How can an antibody grip a surface where charged side chains, which need polar partners to make up for lost water, lie close to exposed rings that favor nonpolar cover? That is the problem posed by this site on a rosid protein containing a lactate/malate dehydrogenase N-terminal domain. All structures and outcomes here are computed predictions that no measurement has checked.

The target sequence is: MCSQEEETKSWKKLINIAVSGAAGMISNHLLFKLAAGEVFGPDQPIALKLLGSERSFQALEGVAMELEDSLFPLLREVSIGIDPYDVFQDVEWALLIGAKP

The starting antibody Fv, numbered sequentially along each chain, is: VH: EVQLVESGGDLVKPGGSLKLSCAASGFTDDDYWMSWVRQTPDKRLEWVATISLRSTYIYYPDTVKGRFTISRDNAKNTLYLQMSSLKSEDTAMYYCTRLEELDGGGLLVIDYWGQGTSVTVSS VL: NIMMTQSPSSLAVSAGEKVTMNCKSSQSVLQSKIRINALAWYQQKPGQSPKLLIYWASTRFSGVPDRFTGSGSGTDFTLTISSVQTEDLAVYYCHQDFRATSSTFGGGTKLEIK

A model of the two together, with the target as the first chain:
């Protein structure tokens, strides 16, 4: 019997991804693609760090809740970074959206 | 038009105190990090203090830490620098600066400078 | 603390000539995760406040003529003026703001036009 229902996958090591501009409308499409495994693969767990400012913090909380409510199996953590001196700590990838003011 | 206008510079004696103000206009003050940068008589530029949009993050170099306090009143679009225990080395033109940030993701850049206010610390 | 060293300290050229000046940091100012250098160039004309010319090592600020070009990465940076104009008389400063508590400027390069 094929054990497809046995989803005991050997997950790859978690990668931490920072996403700039995460409160914007364009970023929402990218965030959901990342969480669904469409960028790094269907067996690659990820943690997302949503980058914003003190002004956008509340909007980022809303985006984080939407991602968490969608229950993506690959998405292991969502966090928010707002200190520009600190935002790239402990991430393997940074995706820069709307960087220029 | 972005404008930053500093005031409050004066001649003070060593050990004295002084409070500088920076009136901002032409932009919404609470959207930007702000800093103070000084230019000493030999024309060298030295960073003095940085403050975030909501005053949550405040940074100083060791040369002024404990003596200077940066603050802001966003309702008045005004930035302040409270200086105490002033030394002759604090003699400089003090500039208010606006900082642009990568959409919450690092790398602050000074994009506008005020006209400066002169501080002289002398016996 | 990240130290910034500029060279030469001064130079004089005729209008229309190409000028190159250098800035070196004691530590890398490259944010490797996004491949952007935390390095900017400022122009200070006599009697004026500094003005932003170049940020992220090579991006011109709005309104800056294309004769101004920034290049370099990591620790070694160059500002080039391809055809110097008389209004370019100024002191030029490089600046880095890579780490909290370590925002530092170079000593400046004074450009004179004959």
């Amino acid at each position: 019997m094929c054990s497809q229902e046995e989803e005991t996958k050997s997950w790859k090591k978690l990668i931490n991804i920072a996403v700039s501009g995460a409160a914007g409308m364009i970023s929402n499409h990218l965030l959901f693609k990342l969480a669904a495994g469409e960028v790094f693969g269907p067996d690659q767990p990820i943690a997302l760090k949503l980058l914003g400012s003190e002004r956008s913090f509340q909007a980022l909380e809303g985006v984080a809740m939407e991602l968490e409510d969608s229950l993506f199996p690959l998405l292991r953590e969502v966090s928010i970074g707002i200190d520009p001196y600190d935002v790239f700590q402990d991430v393997e990838w940074a995706l820069l959206i709307g960087a220029k003011p | 038009e972005v404008q930053l206008v500093e005031s409050g510079g004066d001649l003070v004696k060593p050990g004295g105190s002084l409070k500088l103000s920076c009136a901002a206009s032409g932009f919404t003050d609470d959207d930007y990090w702000m800093s103070w940068v000084r230019q000493t008589p030999d024309k060298r530029l030295e960073w003095v203090a940085t403050i975030s949009l909501r005053s949550t993050y405040i940074y100083y170099p060791d040369t002024v830490k404990g003596r200077f306090t940066i603050s802001r009143d966003n309702a008045k679009n005004t930035l302040y620098l409270q200086m105490s225990s002033l030394k002759s080395e604090d003699t400089a033109m003090y500039y208010c600066t606006r900082l642009e940030e990568l959409d919450g993701g690092g790398l602050l850049v000074i994009d506008y400078w005020g006209q400066g206010t002169s501080v002289t610390v002398s016996s | 603390n990240i130290m910034m060293t500029q060279s030469p300290s001064s130079l004089a050229v005729s209008a229309g000539e190409k000028v190159t000046m250098n800035c070196k940091s004691s530590q890398s100012v490259l944010q490797s995760k996004i491949r952007i250098n935390a390095l900017a160039w400022y122009q200070q004309k006599p009697g004026q406040s500094p003005k932003l010319l170049i940020y992220w090592a090579s991006t011109r600020f709005s309104g800056v003529p294309d004769r101004f070009t920034g290049s370099g990465s990591g620790t070694d940076f160059t500002l080039t003026i391809s055809s110097v104009q008389t209004e370019d008389l100024a002191v030029y400063y490089c600046h880095q703001d890579f780490r909290a508590t370590s925002s530092t400027f170079g000593g400046g390069t004074k450009l004179e036009i004959k």

Initially, heavy CDR-H2 surrounds target Glu54, heavy Asp31 pairs with target Arg55, and loops from both chains meet target Pro84, Tyr85 and Phe88.

Is heavy Ser52 to Tyr, in CDR-H2, harmful or helpful to the predicted complex? Very harmful. Serine hydrogen-bonds to target Glu54, whereas the mutant yields no reliable pose. Tyrosine keeps a hydroxyl, but on a long, bulky ring that probably cannot fit the same space.

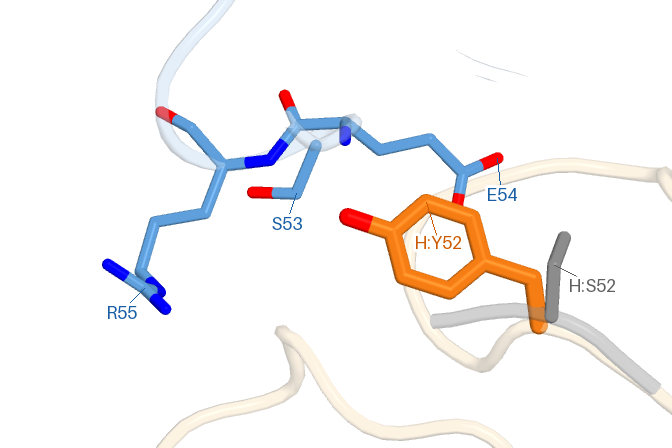
Heavy Ser52 to Tyr, laid onto the earlier pose near target Ser53, Glu54 and Arg55, with the old side chain gray, the new one orange and the target blue. Here and below, any dashes link polar atoms that lie close in one sampled model; only those that persist from model to model count as bonds in the text.

Following heavy Ser52 to Tyr together with heavy Leu102 to Phe in CDR-H3, how does predicted binding compare with the best design so far? It is far worse. The original residues contact target Glu54 and Ala99, respectively, and again the mutant cannot be placed with confidence. Tyr52 alone does comparable damage, so little can be learned about Phe102.

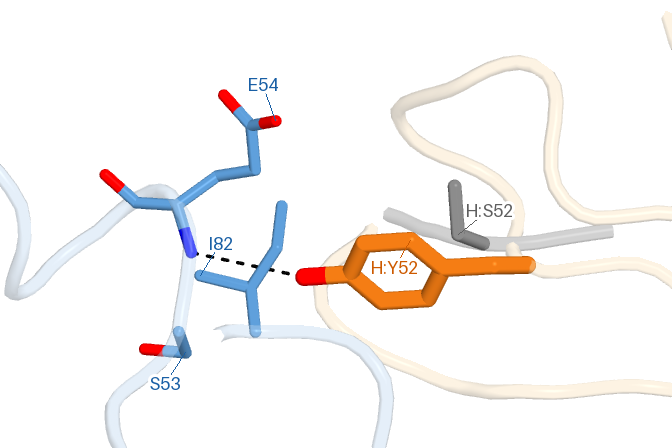
Heavy Ser52 to Tyr with target Ser53, Glu54 and Ile82.

For predicted binding, is heavy Asp103 to Trp, in CDR-H3, an upgrade or a downgrade? Neither; it is a sideways move. Aspartate only grazes target Ser20, Gly21 and Ile97 through Ala99, while tryptophan rests against Leu96 and Ala99. A ring seems suited to that nonpolar patch, yet the added contact brings no clear gain.

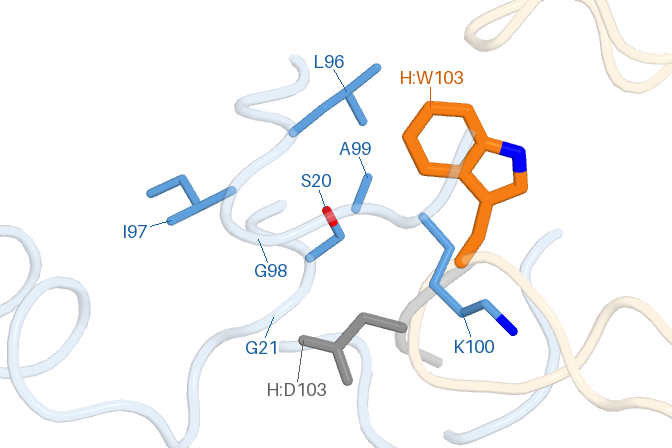
Heavy Asp103 to Trp with target Ser20, Gly21 and Leu96 through Lys100.

Could heavy Leu53 to Asn, in CDR-H2, weaken the interaction? Unlikely; it is predicted to stay similar. Leucine's packing against target Glu54 disappears, but the backbone hydrogen bond survives, suggesting that the main chain matters more here.

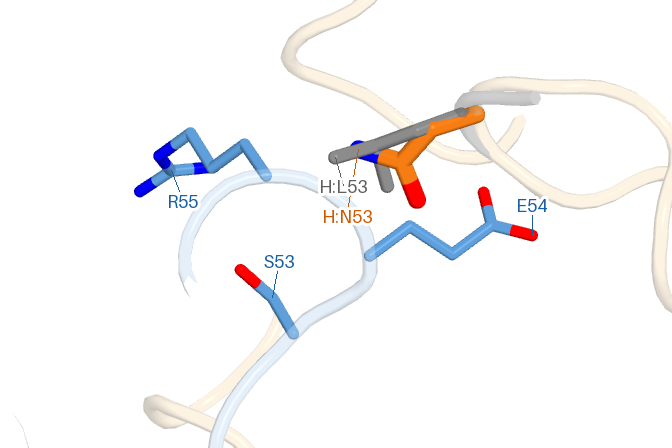
Heavy Leu53 to Asn with target Ser53, Glu54 and Arg55.

How should heavy Leu107 to Gly, in CDR-H3, rank against the best design so far in predicted binding? Above it, and the replacement is kept. Leucine has no lasting target contact, and glycine merely brushes target Pro84, but the pose shifts. Less bulk or more backbone freedom may let the loop settle better.

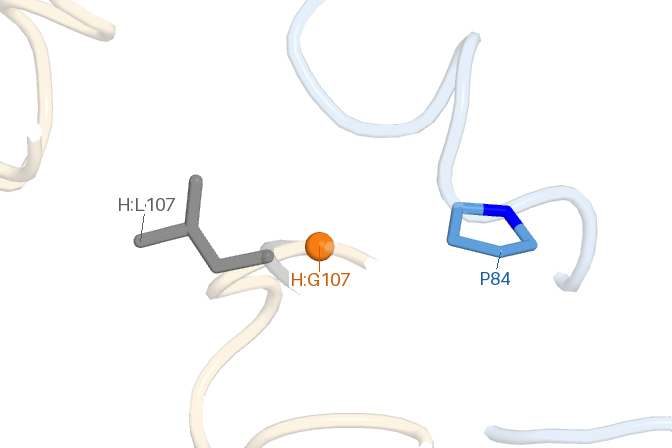
Heavy Leu107 to Gly with target Pro84.

Does heavy Arg54 to Tyr, in CDR-H2, harm or help the modelled complex? It helps, and is carried forward. Both residues lie against target Glu54 and hydrogen-bond to it through the backbone, but tyrosine also covers target Arg55. A neutral ring is plausibly a better neighbor for arginine than another positive charge. Heavy Glu101 also gains contact with target Pro84.

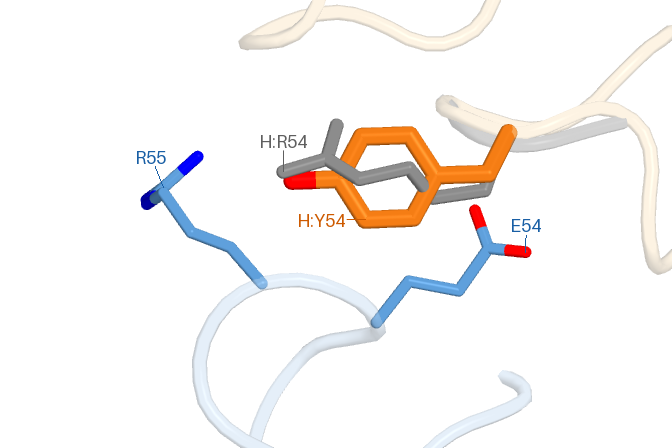
Heavy Arg54 to Tyr with target Glu54 and Arg55.

After heavy Asp103 to Phe in CDR-H3 and light Ala38 to Leu in CDR-L1, how does the mutant compare? It is predicted to bind better, and both replacements stay. Aspartate has no steady contact in this pose, whereas phenylalanine sits against target Ala99. Light position 38 makes no steady contact before or after. Nonpolar cover for Ala99 is a tempting explanation, but tryptophan was neutral in an earlier background, and neither replacement is tested alone.

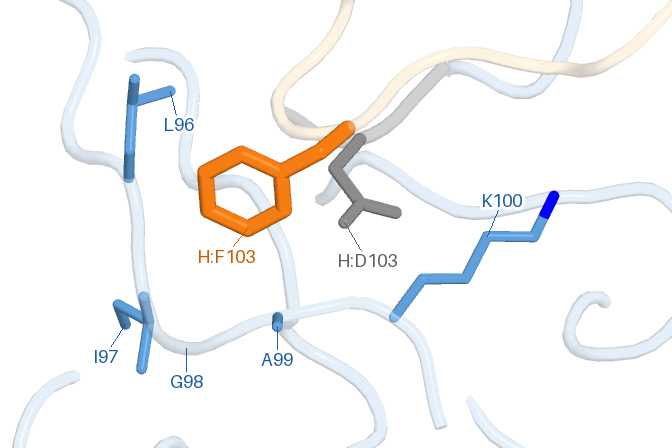
Heavy Asp103 to Phe with target Leu96 through Lys100.

Is heavy Gly106 to Ala in CDR-H3, with light Arg99 to Ser in CDR-L3, an upgrade or a downgrade? A predicted downgrade. Alanine reaches target Phe88, which glycine does not, while light position 99 skims target Tyr85 either way. Heavy Glu101 and Phe103 pick up target Ser53 and Leu96, but heavy Tyr57 loses its packing on Glu54, and light Lys33 on Glu92. This mutant alone cannot show which replacement is responsible.

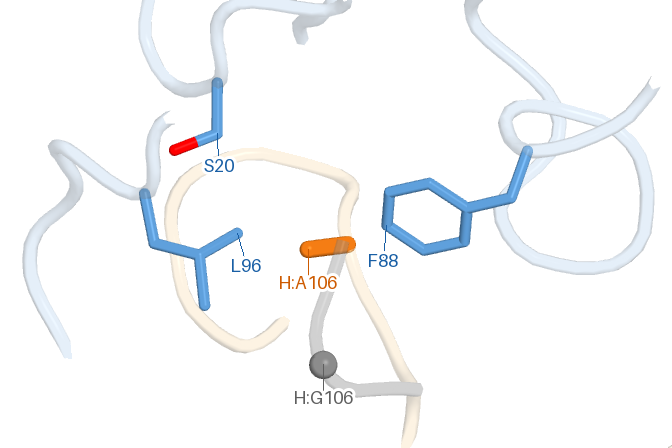
Heavy Gly106 to Ala, with the old binder laid onto the new pose, near target Ser20, Phe88 and Leu96.

Could heavy Asp29 to Ile, in CDR-H1, loosen the complex? Probably not; predicted binding is about the same. Neither side chain engages the target, which may explain why the charge is dispensable. Heavy Tyr57 again slips off target Glu54, so that loss alone seems to cost little.

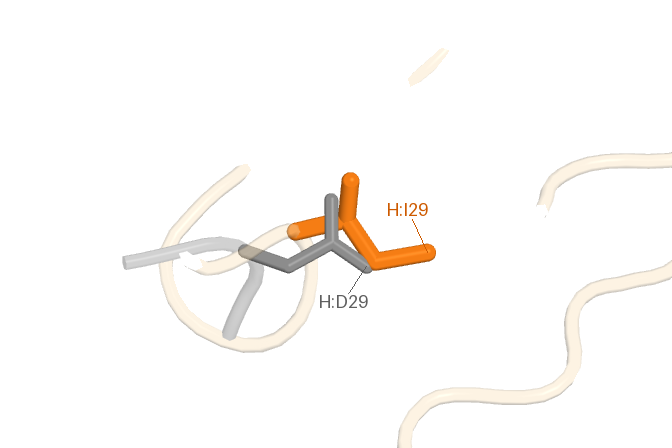
Heavy Asp29 to Ile, with no target residue near enough to draw.

Where does a mutant with heavy Leu102 to Ile and heavy Gly106 to Ala, both in CDR-H3, rank in predicted binding? Below the best design so far. Position 102 now lacks steady target contact with either side chain. Ala106 again meets target Phe88, with the same gains for heavy Glu101 and Phe103 and the same loss for Tyr57. Suspicion falls on the shared alanine, whose methyl group may restrict the loop's shape.

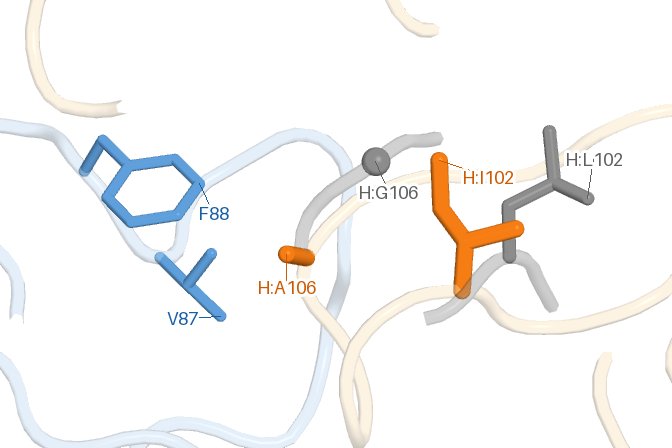
Heavy Gly106 to Ala and Leu102 to Ile with target Val87 and Phe88.

Is light Arg99 to Ser, by itself, harmful or helpful? Neither; it is predicted to be roughly neutral. Both side chains make only glancing contact with target Tyr85. This strengthens the inference that heavy Ala106 causes the setback when the two are combined.

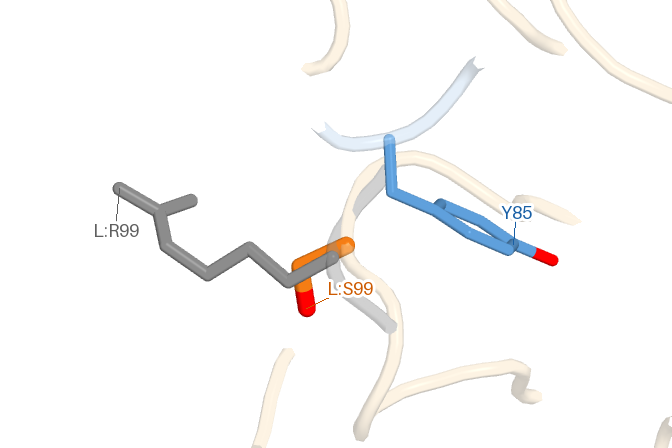
Light Arg99 to Ser with target Tyr85.

With heavy Tyr59 to Val in CDR-H2 and light Phe98 to Tyr in CDR-L3, how does predicted binding compare? It is far worse. Heavy Tyr59 hydrogen-bonds to target Asp83 and leans on Tyr85; valine, short and without a hydroxyl, does neither. Light position 98 hardly reaches Tyr85 in either form. Heavy Gly104 gains a backbone hydrogen bond to target Ser20, but packing is lost between heavy Trp33 and Tyr85, heavy Tyr57 and Glu54, and light Lys33 and Glu92. Valine is the likelier cause, though it is not isolated.

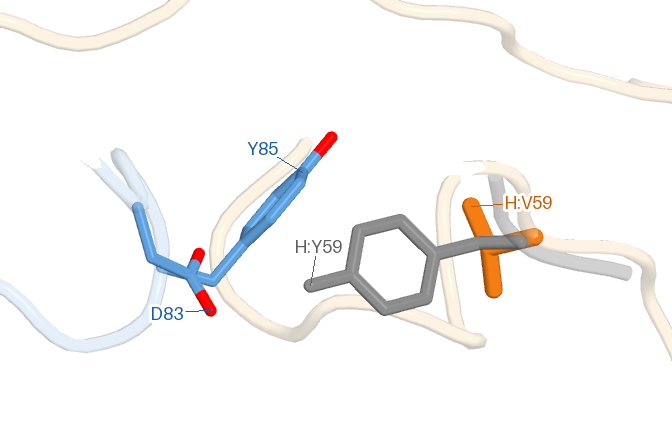
Heavy Tyr59 to Val with target Asp83 and Tyr85.

Is returning heavy Gly107 to Leu an upgrade or a downgrade? A downgrade in predicted binding. Glycine here has no steady contact, and leucine just brushes target Pro84 and Phe88. Heavy Glu101 gains target Ser53, and heavy Phe103 gains Leu96 and a backbone hydrogen bond to Ser20, but light Lys33 no longer lies against Phe88 and Glu92. Bulk in this loop may unsettle the light chain's hold.

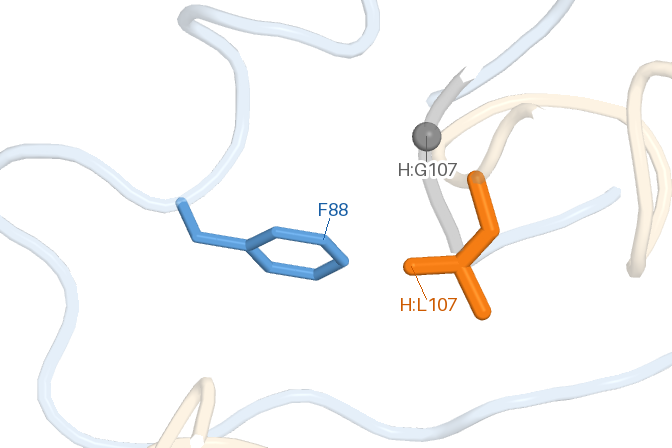
Heavy Gly107 to Leu with target Phe88.

Could heavy Ile110 to Met, in CDR-H3, weaken the interaction? Unlikely; it is expected to stay similar. Neither hydrophobic side chain holds the target, and an added contact between heavy Phe103 and target Leu96 makes no clear difference.

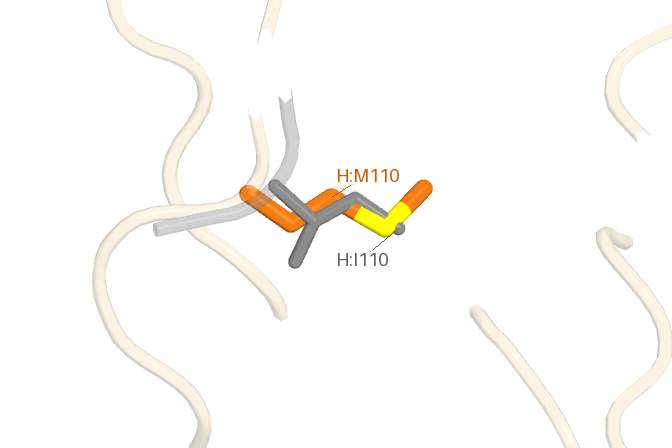
Heavy Ile110 to Met, with no target residue near enough to draw.

How should heavy Leu53 to Met in CDR-H2, with heavy Leu108 to Arg in CDR-H3, rank in predicted binding? Far below the best design so far. Leu53 contacts target Glu54 and Leu108 covers target Pro84 and Tyr85, but no dependable pose emerges for the mutant. Since position 53 tolerated asparagine, a charge forced onto the nonpolar rings is the more plausible cause, although methionine is not cleared.

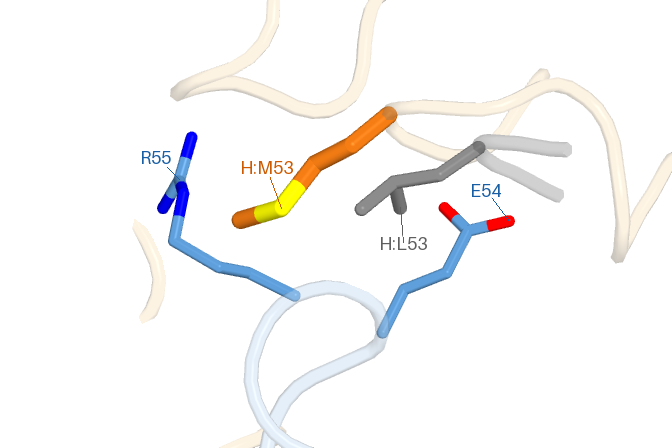
Heavy Leu53 to Met with target Glu54 and Arg55.

The best design overall carries heavy Arg54 to Tyr, Asp103 to Phe and Leu107 to Gly, plus light Ala38 to Leu. It is predicted to bind far better than the start, with moderate confidence in the modelled interface.

Its sequence is: VH: EVQLVESGGDLVKPGGSLKLSCAASGFTDDDYWMSWVRQTPDKRLEWVATISLYSTYIYYPDTVKGRFTISRDNAKNTLYLQMSSLKSEDTAMYYCTRLEELFGGGGLVIDYWGQGTSVTVSS VL: NIMMTQSPSSLAVSAGEKVTMNCKSSQSVLQSKIRINLLAWYQQKPGQSPKLLIYWASTRFSGVPDRFTGSGSGTDFTLTISSVQTEDLAVYYCHQDFRATSSTFGGGTKLEIK

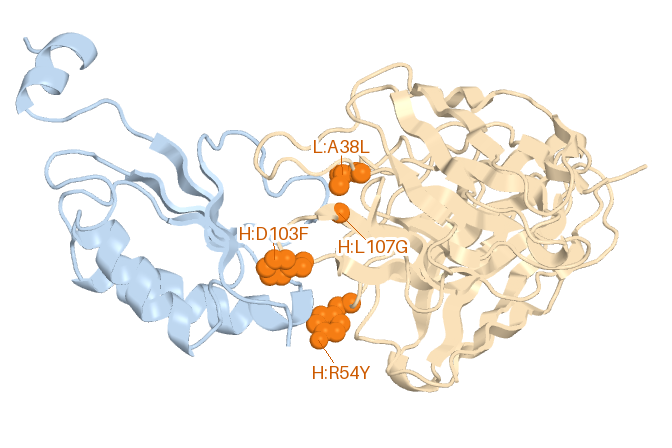
The final complex, with the target pale blue, the binder pale orange and side chains that differ from the start as orange spheres.

What does this target want from a binder? Around target Glu54, the predictions favor small hydroxyl side chains at heavy 52 and 56, supported by CDR-H2 backbone hydrogen bonds. Target Arg55 is served by heavy Asp30 and Asp31 and a neutral ring at heavy 54.

The stretch from target Asp83 to Tyr85 appears to need both polar partners and nonpolar cover. Heavy Tyr59 and light Asp97 supply hydrogen bonds, while heavy Trp33 and Leu108 supply packing. Light Gln31, Lys33 and Ile34 enclose target Phe88, and heavy Phe103, favored in combination with light Leu38, covers target Ala99.

The predictions also favor glycine at heavy 107 and probably 106. They argue against tyrosine's bulk at heavy 52 and, less certainly, against shortening heavy 59 or putting a positive charge at heavy 108. Extra contacts alone do not guarantee a better predicted fit.